Target: Spt5, an archaeal transcription elongation factor

Target sequence: MADEAAQQAIPKSAIFAVKTTANQERSVANLIAMVTRKENLDIRSVLVPEELKGYVLVESPMAEIVEDCIKNIPHAKAVVRGASSITEVQHFLAPKPTVTGISEGDIVELTAGPFKGEKARVKRIDEAKEEITVELSEAMVPIPVTVRGDIVRVLSKEETGAKK

Starting binder, a 76-residue minibinder: NYLSEEEMREFLEEFIREAKKAIAEAKANGEEEARFEVKASGLGVEVIFFLKIGGPEEKKLQKYVLQILALFRRNQ

Predicted structure:
């Protein structure tokens, strides 16, 4: 069994933030792909966060590779200095606080626990405890269920939740 | 939290499926690179991958995607 040799075969890489023009993130990502292929650069992936406008995150062994890649790419402004490792970039990818962004009346989906997959309407939010109280859509009697905010996902906001 | 264990498994499964599809298309088109996207819906992130045909990432798809998924976890 050659299990130890297989465990050490993966070379390290890092994630670097690239500042872009807002709403040009996908255009920049596509151009990164084209330049990477043309110049055979060691860039492996691009992460496009939906909530982090004006940035893309680029996976590569070195920031200098990313800088060389973007030098002629429109709307790619600069590699953000000081964000040169996966640990440092993780703060850009941290999800919203579990109850921030959840409002009363929102429709959510439970992502864990015995009601996983169920849809519910938010009735109360306890920011101090990071908990929400919801009413399940299928209950004959409106029984409130209190869950942690980190096990729900907003499906629709009340202001826009009437659509689709 | 980032993704639940089930959401991470779903991301891994989608990654493998999309990667294999994109690799087949790239080979059919004579391209040296497969490009595909995978969404981590729970985090609101889309990841665009550029896998070189015949490269180490193609040979070790699961290990590669687990490196990327480490970015989605809080330090535990």

Every gain, loss and neutral result described here is a computational estimate, as are the structures; none has been measured.

### Trial 1: glutamate 33 to threonine

The first mutant changes glutamate 33 to threonine in the starting design, which serves as the current lead. The predicted effect is neutral. Glu33 sits on the binder's first strand, where it only brushes the target's Arg37, and Thr33 makes no lasting contact of its own. Swapping a marginal contact for none plausibly costs little. The current lead keeps Glu33.

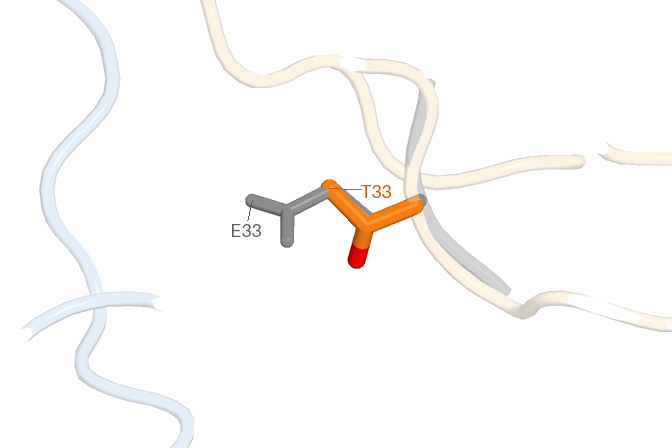
Glutamate 33 to threonine, with the old side chain in gray and the new one in orange; no target residue is close enough to be drawn. The close-ups each come from a single predicted structure, whose polar contacts are dashed; only those that persist from model to model count as bonds in the text.

### Trial 2: tyrosine 2 to alanine, glutamate 33 to proline, leucine 71 to methionine

This mutant combines three changes: tyrosine 2 to alanine, glutamate 33 to proline and leucine 71 to methionine. The predicted effect is negative. In the N-terminal loop, Tyr2 rests against the target's Pro95, and Ala2 is too small to replace that contact. Pro33 loses the light touch on Arg37, while Met71, on the second helix, still covers the target's Ile15 and Ile86. The binder also shifts, and its Glu57 and Tyr64 lose their polar contacts with the target's Arg44 and Glu59. The loss can't be pinned on any single change, and the current lead is unchanged.

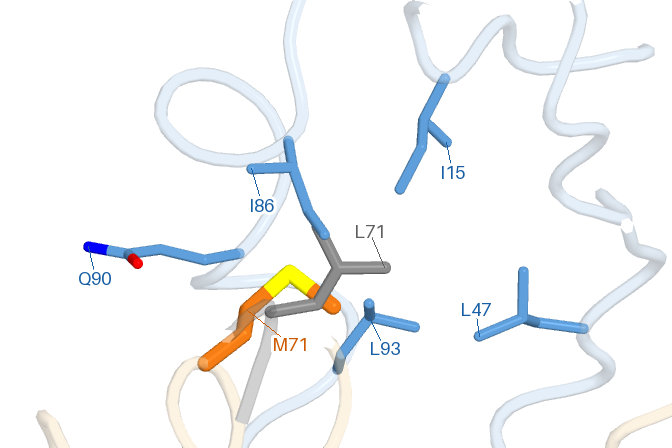
Leucine 71 to methionine, near the target's Ile15, Leu47, Ile86, Gln90 and Leu93.

### Trial 3: phenylalanine 49 to tyrosine

Phenylalanine 49 to tyrosine is a single change on the second strand, and its predicted effect is strongly negative. Phe49 lies against the target's Ser45 in the current lead. With Tyr49, the model no longer settles on a reliable binding arrangement. The two side chains differ only by a hydroxyl group, so the added polarity may be what this spot tolerates poorly. Phe49 stays.

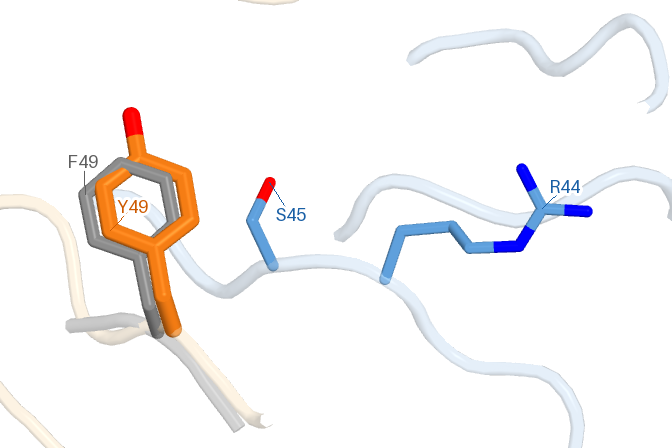
Phenylalanine 49 to tyrosine, beside the target's Arg44 and Ser45.

### Trial 4: arginine 35 to proline, glutamate 37 to proline, valine 47 to isoleucine

Here arginine 35 and glutamate 37 both become proline, and valine 47 becomes isoleucine. The predicted effect is negative, and the predicted complex is too uncertain to read new contacts from. Before the changes, Glu37 pairs with the target's Arg26, Arg35 grazes Asn30 and Ala33, and Val47 packs against Leu47. Proline can't carry the charge that Glu37 uses, and it generally fits poorly within strands, which may explain part of the loss. The three effects can't be separated, and none of the changes is kept.

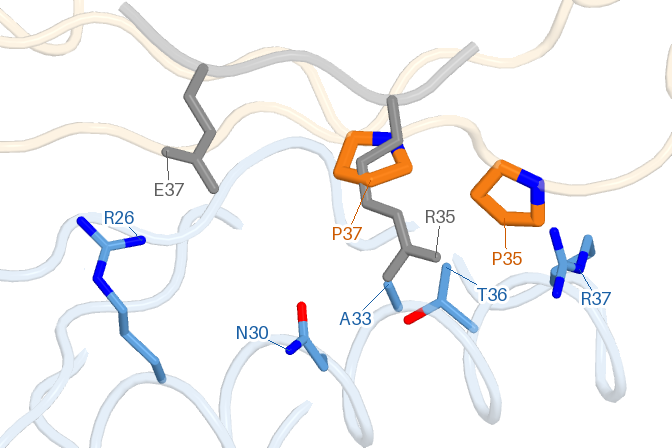
Arginine 35 and glutamate 37 to proline, laid onto the earlier design's pose near the target's Arg26, Asn30, Ala33, Thr36 and Arg37.

### Trial 5: lysine 39 to phenylalanine, valine 45 to isoleucine, glutamine 67 to arginine

This mutant changes lysine 39 to phenylalanine, valine 45 to isoleucine and glutamine 67 to arginine. The predicted effect is positive, so all three changes join the current lead. On the second strand, Ile45 keeps Val45's packing on the target's Pro49 and adds Leu47. On the second helix, Gln67 merely skims Ile10, whereas Arg67 forms a salt bridge with Glu59 and a hydrogen bond with Ser13, despite sitting near the like-charged Arg44. Phe39, on the first strand, lightly meets Glu50, where Lys39 had no stable partner. The extra contacts fit the gain, but the trial doesn't show which change matters most.

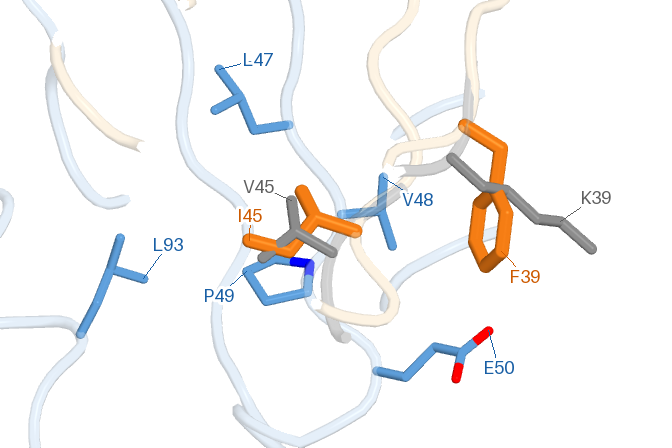
Valine 45 to isoleucine and lysine 39 to phenylalanine, near the target's Leu47, Val48, Pro49, Glu50 and Leu93.

### Trial 6: glutamate 33 to proline, arginine 67 to isoleucine, phenylalanine 72 to tyrosine

The next mutant takes glutamate 33 to proline, arginine 67 to isoleucine and phenylalanine 72 to tyrosine. The predicted effect is strongly negative, with no dependable pose for the complex. Isoleucine has no charge or polar group with which to replace Arg67's links to the target's Glu59 and Ser13. Glu33 and Phe72 start with only slight contacts, to Thr36 and Arg37 and to Leu47 respectively. Losing the charge at 67 is a plausible contributor, though the other two changes may matter as well. The current lead stands.

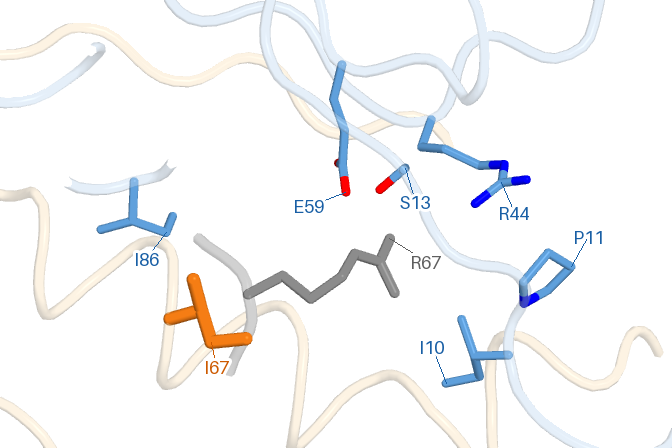
Arginine 67 to isoleucine, laid onto the earlier design's pose near the target's Ile10, Pro11, Ser13, Arg44, Glu59 and Ile86.

### Trial 7: valine 47 to isoleucine, tyrosine 64 to isoleucine, alanine 70 to glutamate

Valine 47 to isoleucine, tyrosine 64 to isoleucine and alanine 70 to glutamate make up this mutant, and the predicted effect is negative. Ile47 still packs on the target's Leu47. On the second helix, Tyr64 covers Ile10 and Arg44 and hydrogen-bonds to the backbone of Arg44; Ile64 does neither. At position 70, the binder's backbone loses its hydrogen bond to Gln90. New packing by the binder's Leu43 on Pro95 and Phe50 on Thr36 evidently doesn't compensate. Isoleucine lacks tyrosine's hydroxyl, which may account for some of the loss. All three original residues remain.

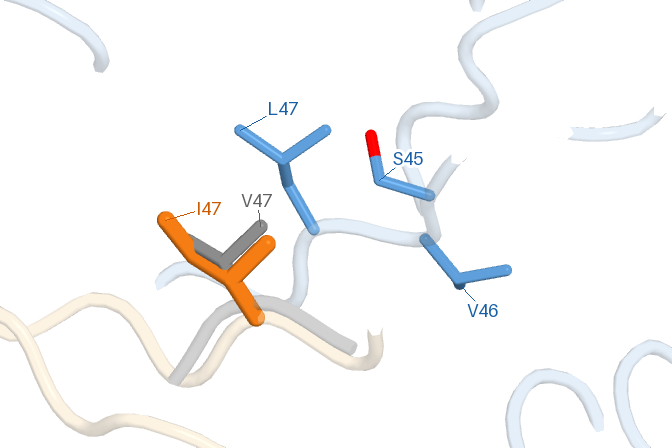
Valine 47 to isoleucine, beside the target's Ser45, Val46 and Leu47.

### Trial 8: glutamate 33 to glutamine, isoleucine 68 to lysine, leucine 71 to phenylalanine

This time glutamate 33 becomes glutamine, isoleucine 68 becomes lysine and leucine 71 becomes phenylalanine. The predicted effect is negative. Ile68, on the second helix, packs against the target's Leu47; Lys68 gives that up for a salt bridge with Glu59. Phe71 leaves Ile86 and Val89 for Ser13, Ala14 and Glu59, while keeping Ile15. Gln33 makes only glancing contacts, as Glu33 does. The binder moves, and its Phe49, Lys52 and Glu57 lose contacts with Ser45, Asn40 and Arg44. A charged side chain can't replace greasy packing on a leucine, which may be part of the problem. No change is carried forward.

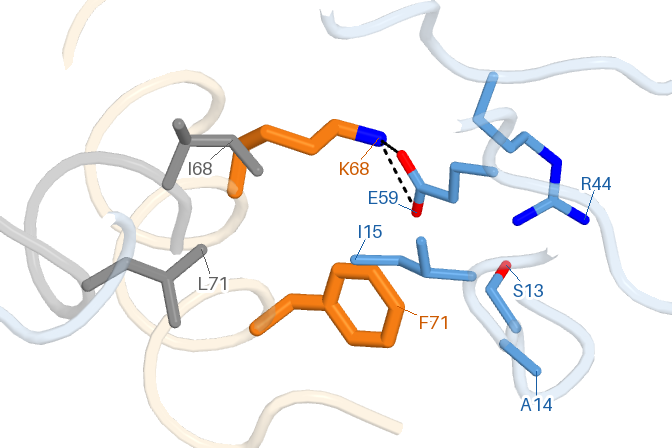
Leucine 71 to phenylalanine and isoleucine 68 to lysine, near the target's Ser13, Ala14, Ile15, Arg44 and Glu59.

### Trial 9: proline 56 to tyrosine

Proline 56 to tyrosine alters the loop before the second helix, and the predicted effect is strongly negative. Pro56 nestles against the target's Ile10, but with Tyr56 the modelled complex loses its definition. Tyrosine is much larger than proline, so crowding is a reasonable suspicion. The current lead retains Pro56.

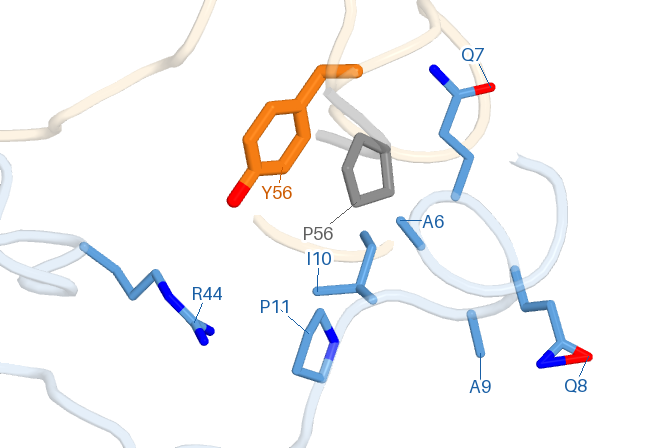
Proline 56 to tyrosine, laid onto the earlier design's pose near the target's Ala6, Gln7, Gln8, Ala9, Ile10, Pro11 and Arg44.

### Trial 10: glycine 54 to alanine, arginine 67 to glycine, arginine 73 to lysine

This mutant carries glycine 54 to alanine, arginine 67 to glycine and arginine 73 to lysine. The predicted effect is strongly negative, and no trustworthy pose emerges. Gly54, in a loop, has no stable target contact, and Arg73, late in the second helix, just grazes Gln90. Arg67 is the better connected of the three, through Glu59 and Ser13. Glycine has no side chain to make those links, a likely but unproven contributor. All three changes are dropped.

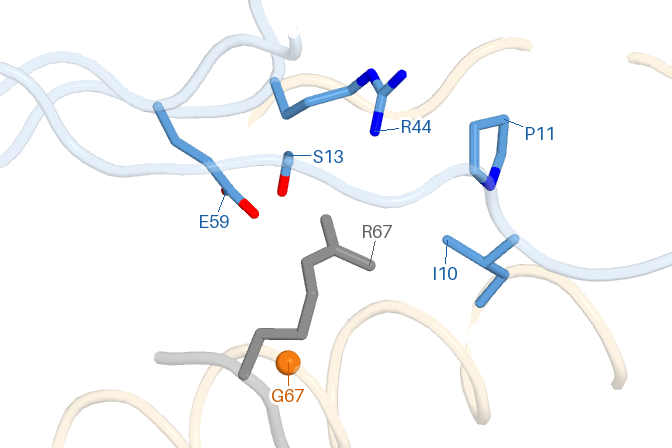
Arginine 67 to glycine, laid onto the earlier design's pose near the target's Ile10, Pro11, Ser13, Arg44 and Glu59.

### Trial 11: arginine 35 to alanine

Arginine 35 to alanine has a negative predicted effect. On the first strand, Arg35 packs along the target's Ala33 while lying close to the like-charged Arg37. Ala35 removes that clash of charges and rests on Arg37 instead, and the binder's Phe50 gains packing on Thr36. Even so, the short side chain gives up the coverage of Ala33, which may outweigh the relief. Arg35 stays in the current lead.

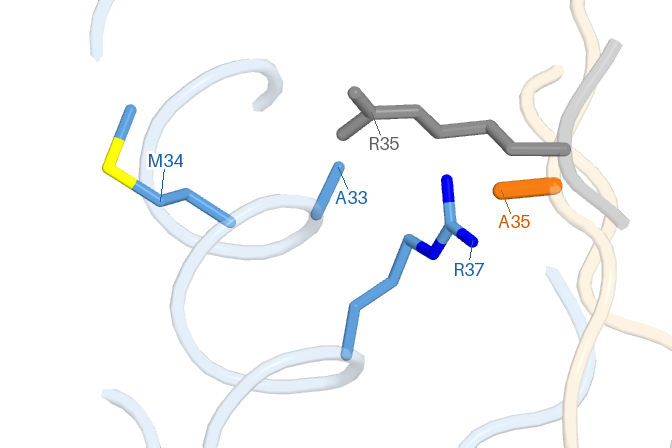
Arginine 35 to alanine, near the target's Ala33, Met34 and Arg37.

### Trial 12: phenylalanine 50 to tryptophan

For phenylalanine 50 to tryptophan, the predicted effect is strongly negative. Phe50 is a busy residue on the second strand, packing against the target's Ala33, Ile43, Arg44, Ser45 and Val46, while its backbone pairs with that of Arg44. With Trp50, the model can't place the binder with any certainty. Tryptophan is bulkier, and such a closely surrounded site may have no room for it. Phe50 is kept.

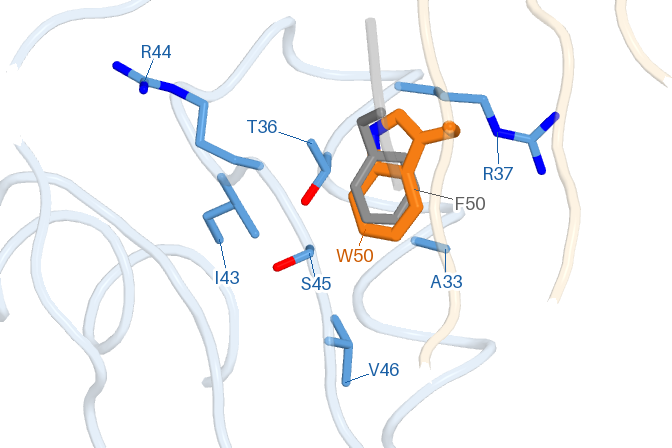
Phenylalanine 50 to tryptophan, near the target's Ala33, Thr36, Arg37, Ile43, Arg44, Ser45 and Val46.

### Trial 13: isoleucine 48 to alanine

Isoleucine 48 to alanine also changes the second strand, and the predicted effect is strongly negative. The main contact at Ile48 is a backbone-to-backbone hydrogen bond with the target's Val46. Alanine has a backbone too, so that bond alone doesn't explain the result. The lost greasy bulk may matter more, but the mutant yields no clear pose in which to check. Ile48 remains.

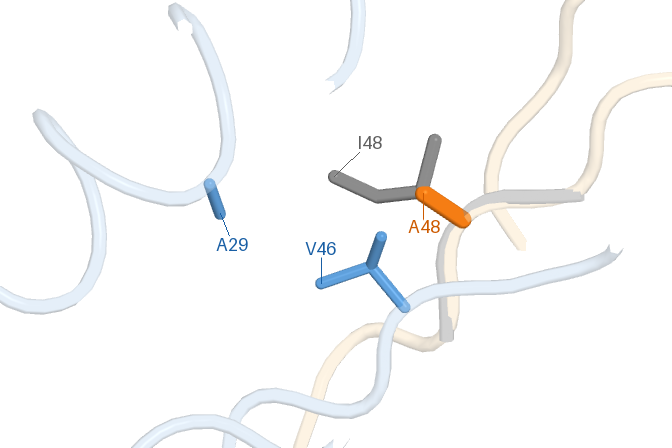
Isoleucine 48 to alanine, laid onto the earlier design's pose near the target's Ala29 and Val46.

### Trial 14: alanine 70 to glycine

Alanine 70 to glycine is a small change on the second helix with a negative predicted effect. The backbone at Ala70 hydrogen-bonds to the target's Gln90; at Gly70 only a faint touch is left. Glycine makes helices more flexible, which might loosen this contact. The current lead keeps Ala70.

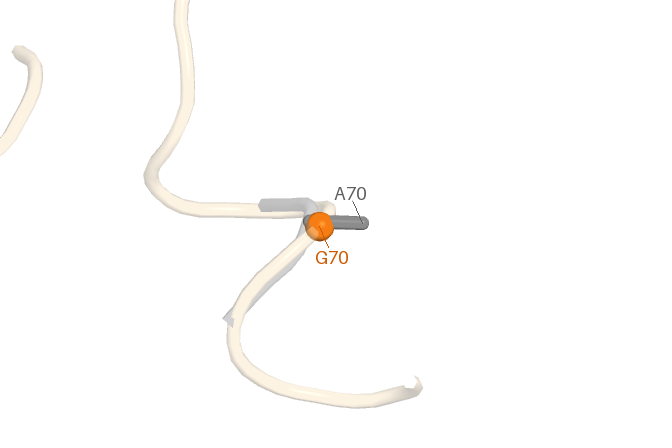
Alanine 70 to glycine, with the old binder laid onto the new pose; no target residue is close enough to be drawn.

### Trial 15: proline 56 to serine, arginine 67 to alanine, alanine 70 to serine

In this mutant, proline 56 becomes serine, arginine 67 becomes alanine and alanine 70 becomes serine. The predicted effect is strongly negative, and the binding pose is lost in the uncertainty. All three positions have contacts to lose: Pro56 with the target's Ile10, Arg67 with Ser13 and Glu59, and the backbone at Ala70 with Gln90. Ala67 can't form a salt bridge, but the trial doesn't divide the blame. The current lead is unchanged.

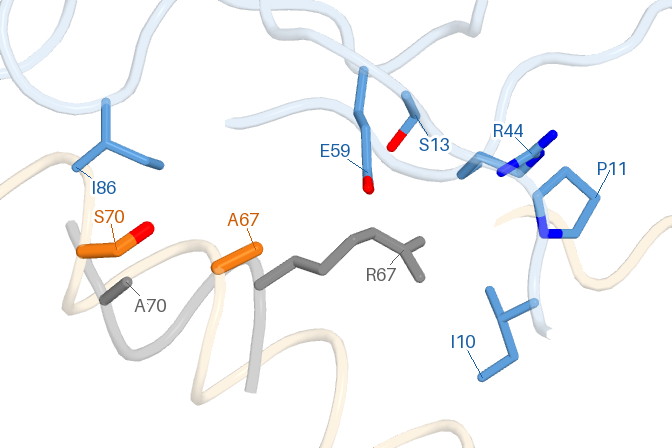
Arginine 67 to alanine and alanine 70 to serine, laid onto the earlier design's pose near the target's Ile10, Pro11, Ser13, Arg44, Glu59 and Ile86.

### Trial 16: glutamate 33 to threonine, phenylalanine 50 to isoleucine, isoleucine 68 to phenylalanine

Glutamate 33 to threonine returns, now alongside phenylalanine 50 to isoleucine and isoleucine 68 to phenylalanine. The predicted effect is strongly positive, and all three changes enter the current lead. Thr33 now hydrogen-bonds to the target's Arg37 through both its backbone and its side chain. Ile50 touches fewer residues than Phe50 but holds Ala33, adds Arg37 and keeps the backbone pairing with Arg44. Phe68 preserves the packing on Leu47. Hydrogen bonds from Lys52 to Asn40 and from the backbone at Ala70 to Gln90 disappear, so the gain comes despite some losses. The new bonds to Arg37 may help, but credit belongs to the combination.

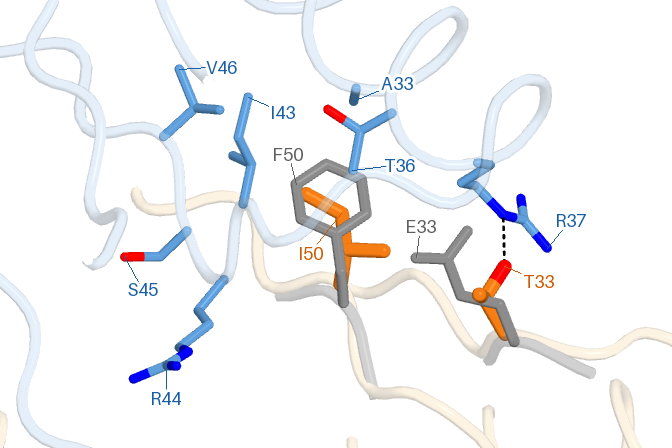
Phenylalanine 50 to isoleucine and glutamate 33 to threonine, near the target's Ala33, Thr36, Arg37, Ile43, Arg44, Ser45 and Val46.

### Trial 17: phenylalanine 68 to arginine

Phenylalanine 68 to arginine tests the new helix residue alone, and the predicted effect is negative. Phe68 packs on the target's Leu47, whereas Arg68 turns to Glu59 and forms a salt bridge. Elsewhere, the binder's Tyr64 and Arg67 lose hydrogen bonds, and Ile50 loses its packing on Arg37. Arginine's charge suits Glu59 but not the greasy Leu47, a trade that appears unfavorable here. Phe68 stays.

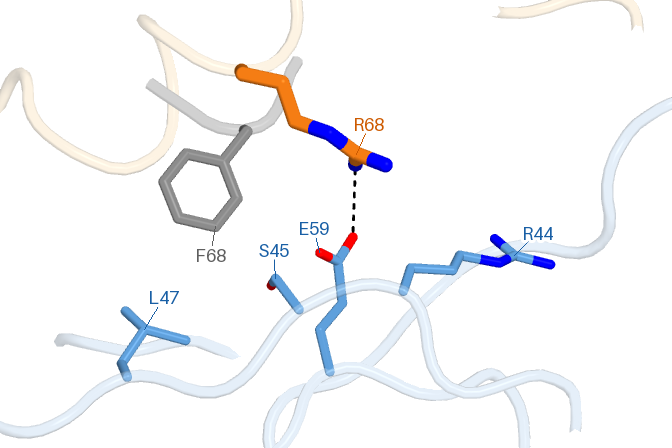
Phenylalanine 68 to arginine, near the target's Arg44, Ser45, Leu47 and Glu59.

### Trial 18: phenylalanine 72 to leucine

With phenylalanine 72 to leucine, the predicted effect is positive, and the change is carried forward. Phe72 packs on the target's Leu47 from the second helix. Leu72 spreads lighter touches over Ile15, Leu47 and Leu93 as the binder shifts, and the binder's Leu71 gains packing on Glu59. Yet Tyr64 and Arg67 lose hydrogen bonds to Glu59 and the backbone of Ile10. The contacts alone don't account for the improvement; the smaller side chain may simply suit the shifted pose better.

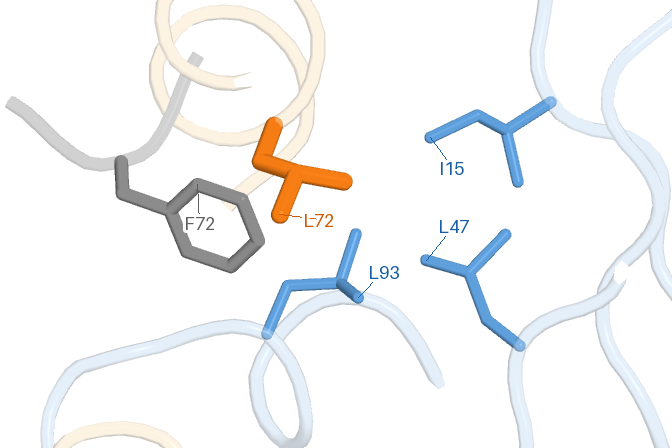
Phenylalanine 72 to leucine, with the old binder laid onto the new pose near the target's Ile15, Leu47 and Leu93.

### Trial 19: threonine 33 to asparagine

Threonine 33 to asparagine has a strongly negative predicted effect. Thr33 makes both a backbone and a side-chain hydrogen bond to the target's Arg37, and with Asn33 no convincing pose remains. Asparagine is also polar and could in principle form hydrogen bonds, so the contacts don't explain the size of the loss. Thr33 stays.

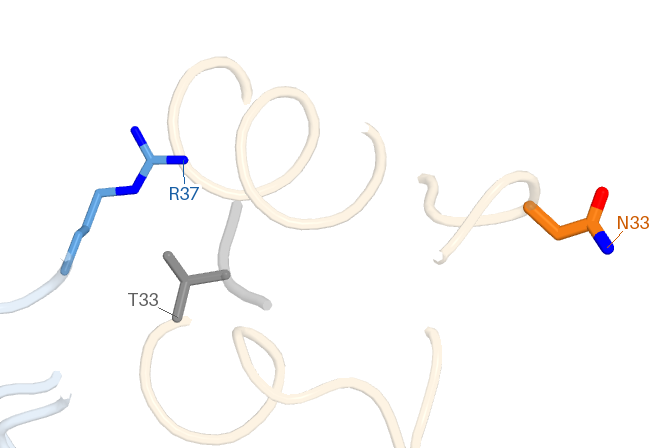
Threonine 33 to asparagine, laid onto the earlier design's pose near the target's Arg37.

### The best design and what this target wants

The mutant from trial 18 is the best overall, with a predicted effect that is strongly positive relative to the start. It carries seven changes: Thr33, Phe39, Ile45, Ile50, Arg67, Phe68 and Leu72.

Final binder sequence: NYLSEEEMREFLEEFIREAKKAIAEAKANGEETARFEVFASGLGIEVIFILKIGGPEEKKLQKYVLRFLALLRRNQ

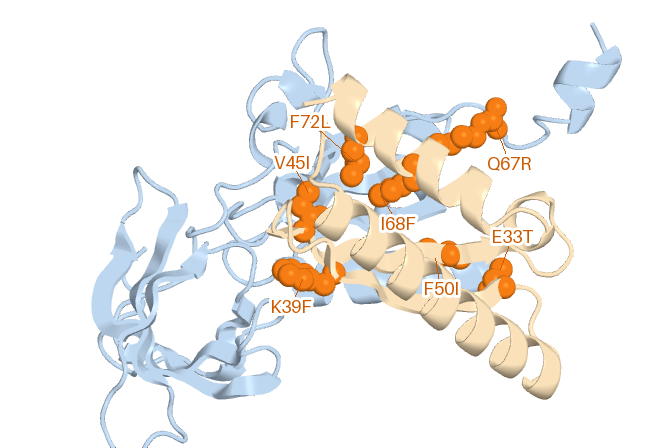
The whole final complex, with the target in pale blue, the binder in pale orange and the side chains that differ from the start as orange spheres.

The predictions favor a binder whose second strand pairs with the target's strand around Arg44 to Glu50, backed by greasy side chains. Position 48 wants more bulk than alanine, and position 49 wants phenylalanine without tyrosine's hydroxyl. Position 50 rejects tryptophan; isoleucine works there within a successful combination. Isoleucine at 45 also arrives in a winning group, so its own share is unknown.

On the second helix, position 68 should stay greasy to cover the target's Leu47. Arginine there is unfavorable by itself, even with a salt bridge to Glu59, and lysine appears in a losing group. Leucine is preferred over phenylalanine at 72. Alanine at 70 is better than glycine, at least in the earlier background. Arginine at 67 comes in with a gain, and each group that removes it fares much worse, but no trial isolates it.

On the first strand, position 33 depends on context: threonine is neutral alone at the start, part of a large gain later, and much better than asparagine in that later setting. Arginine at 35 is worth keeping over alanine. In the loop before the second helix, proline 56 should not give way to bulky tyrosine.

The broad advice is to match greasy residues to Leu47 and its neighbors, keep polar contacts where Arg37 can use them, and avoid oversized or newly polar side chains in the packed second strand.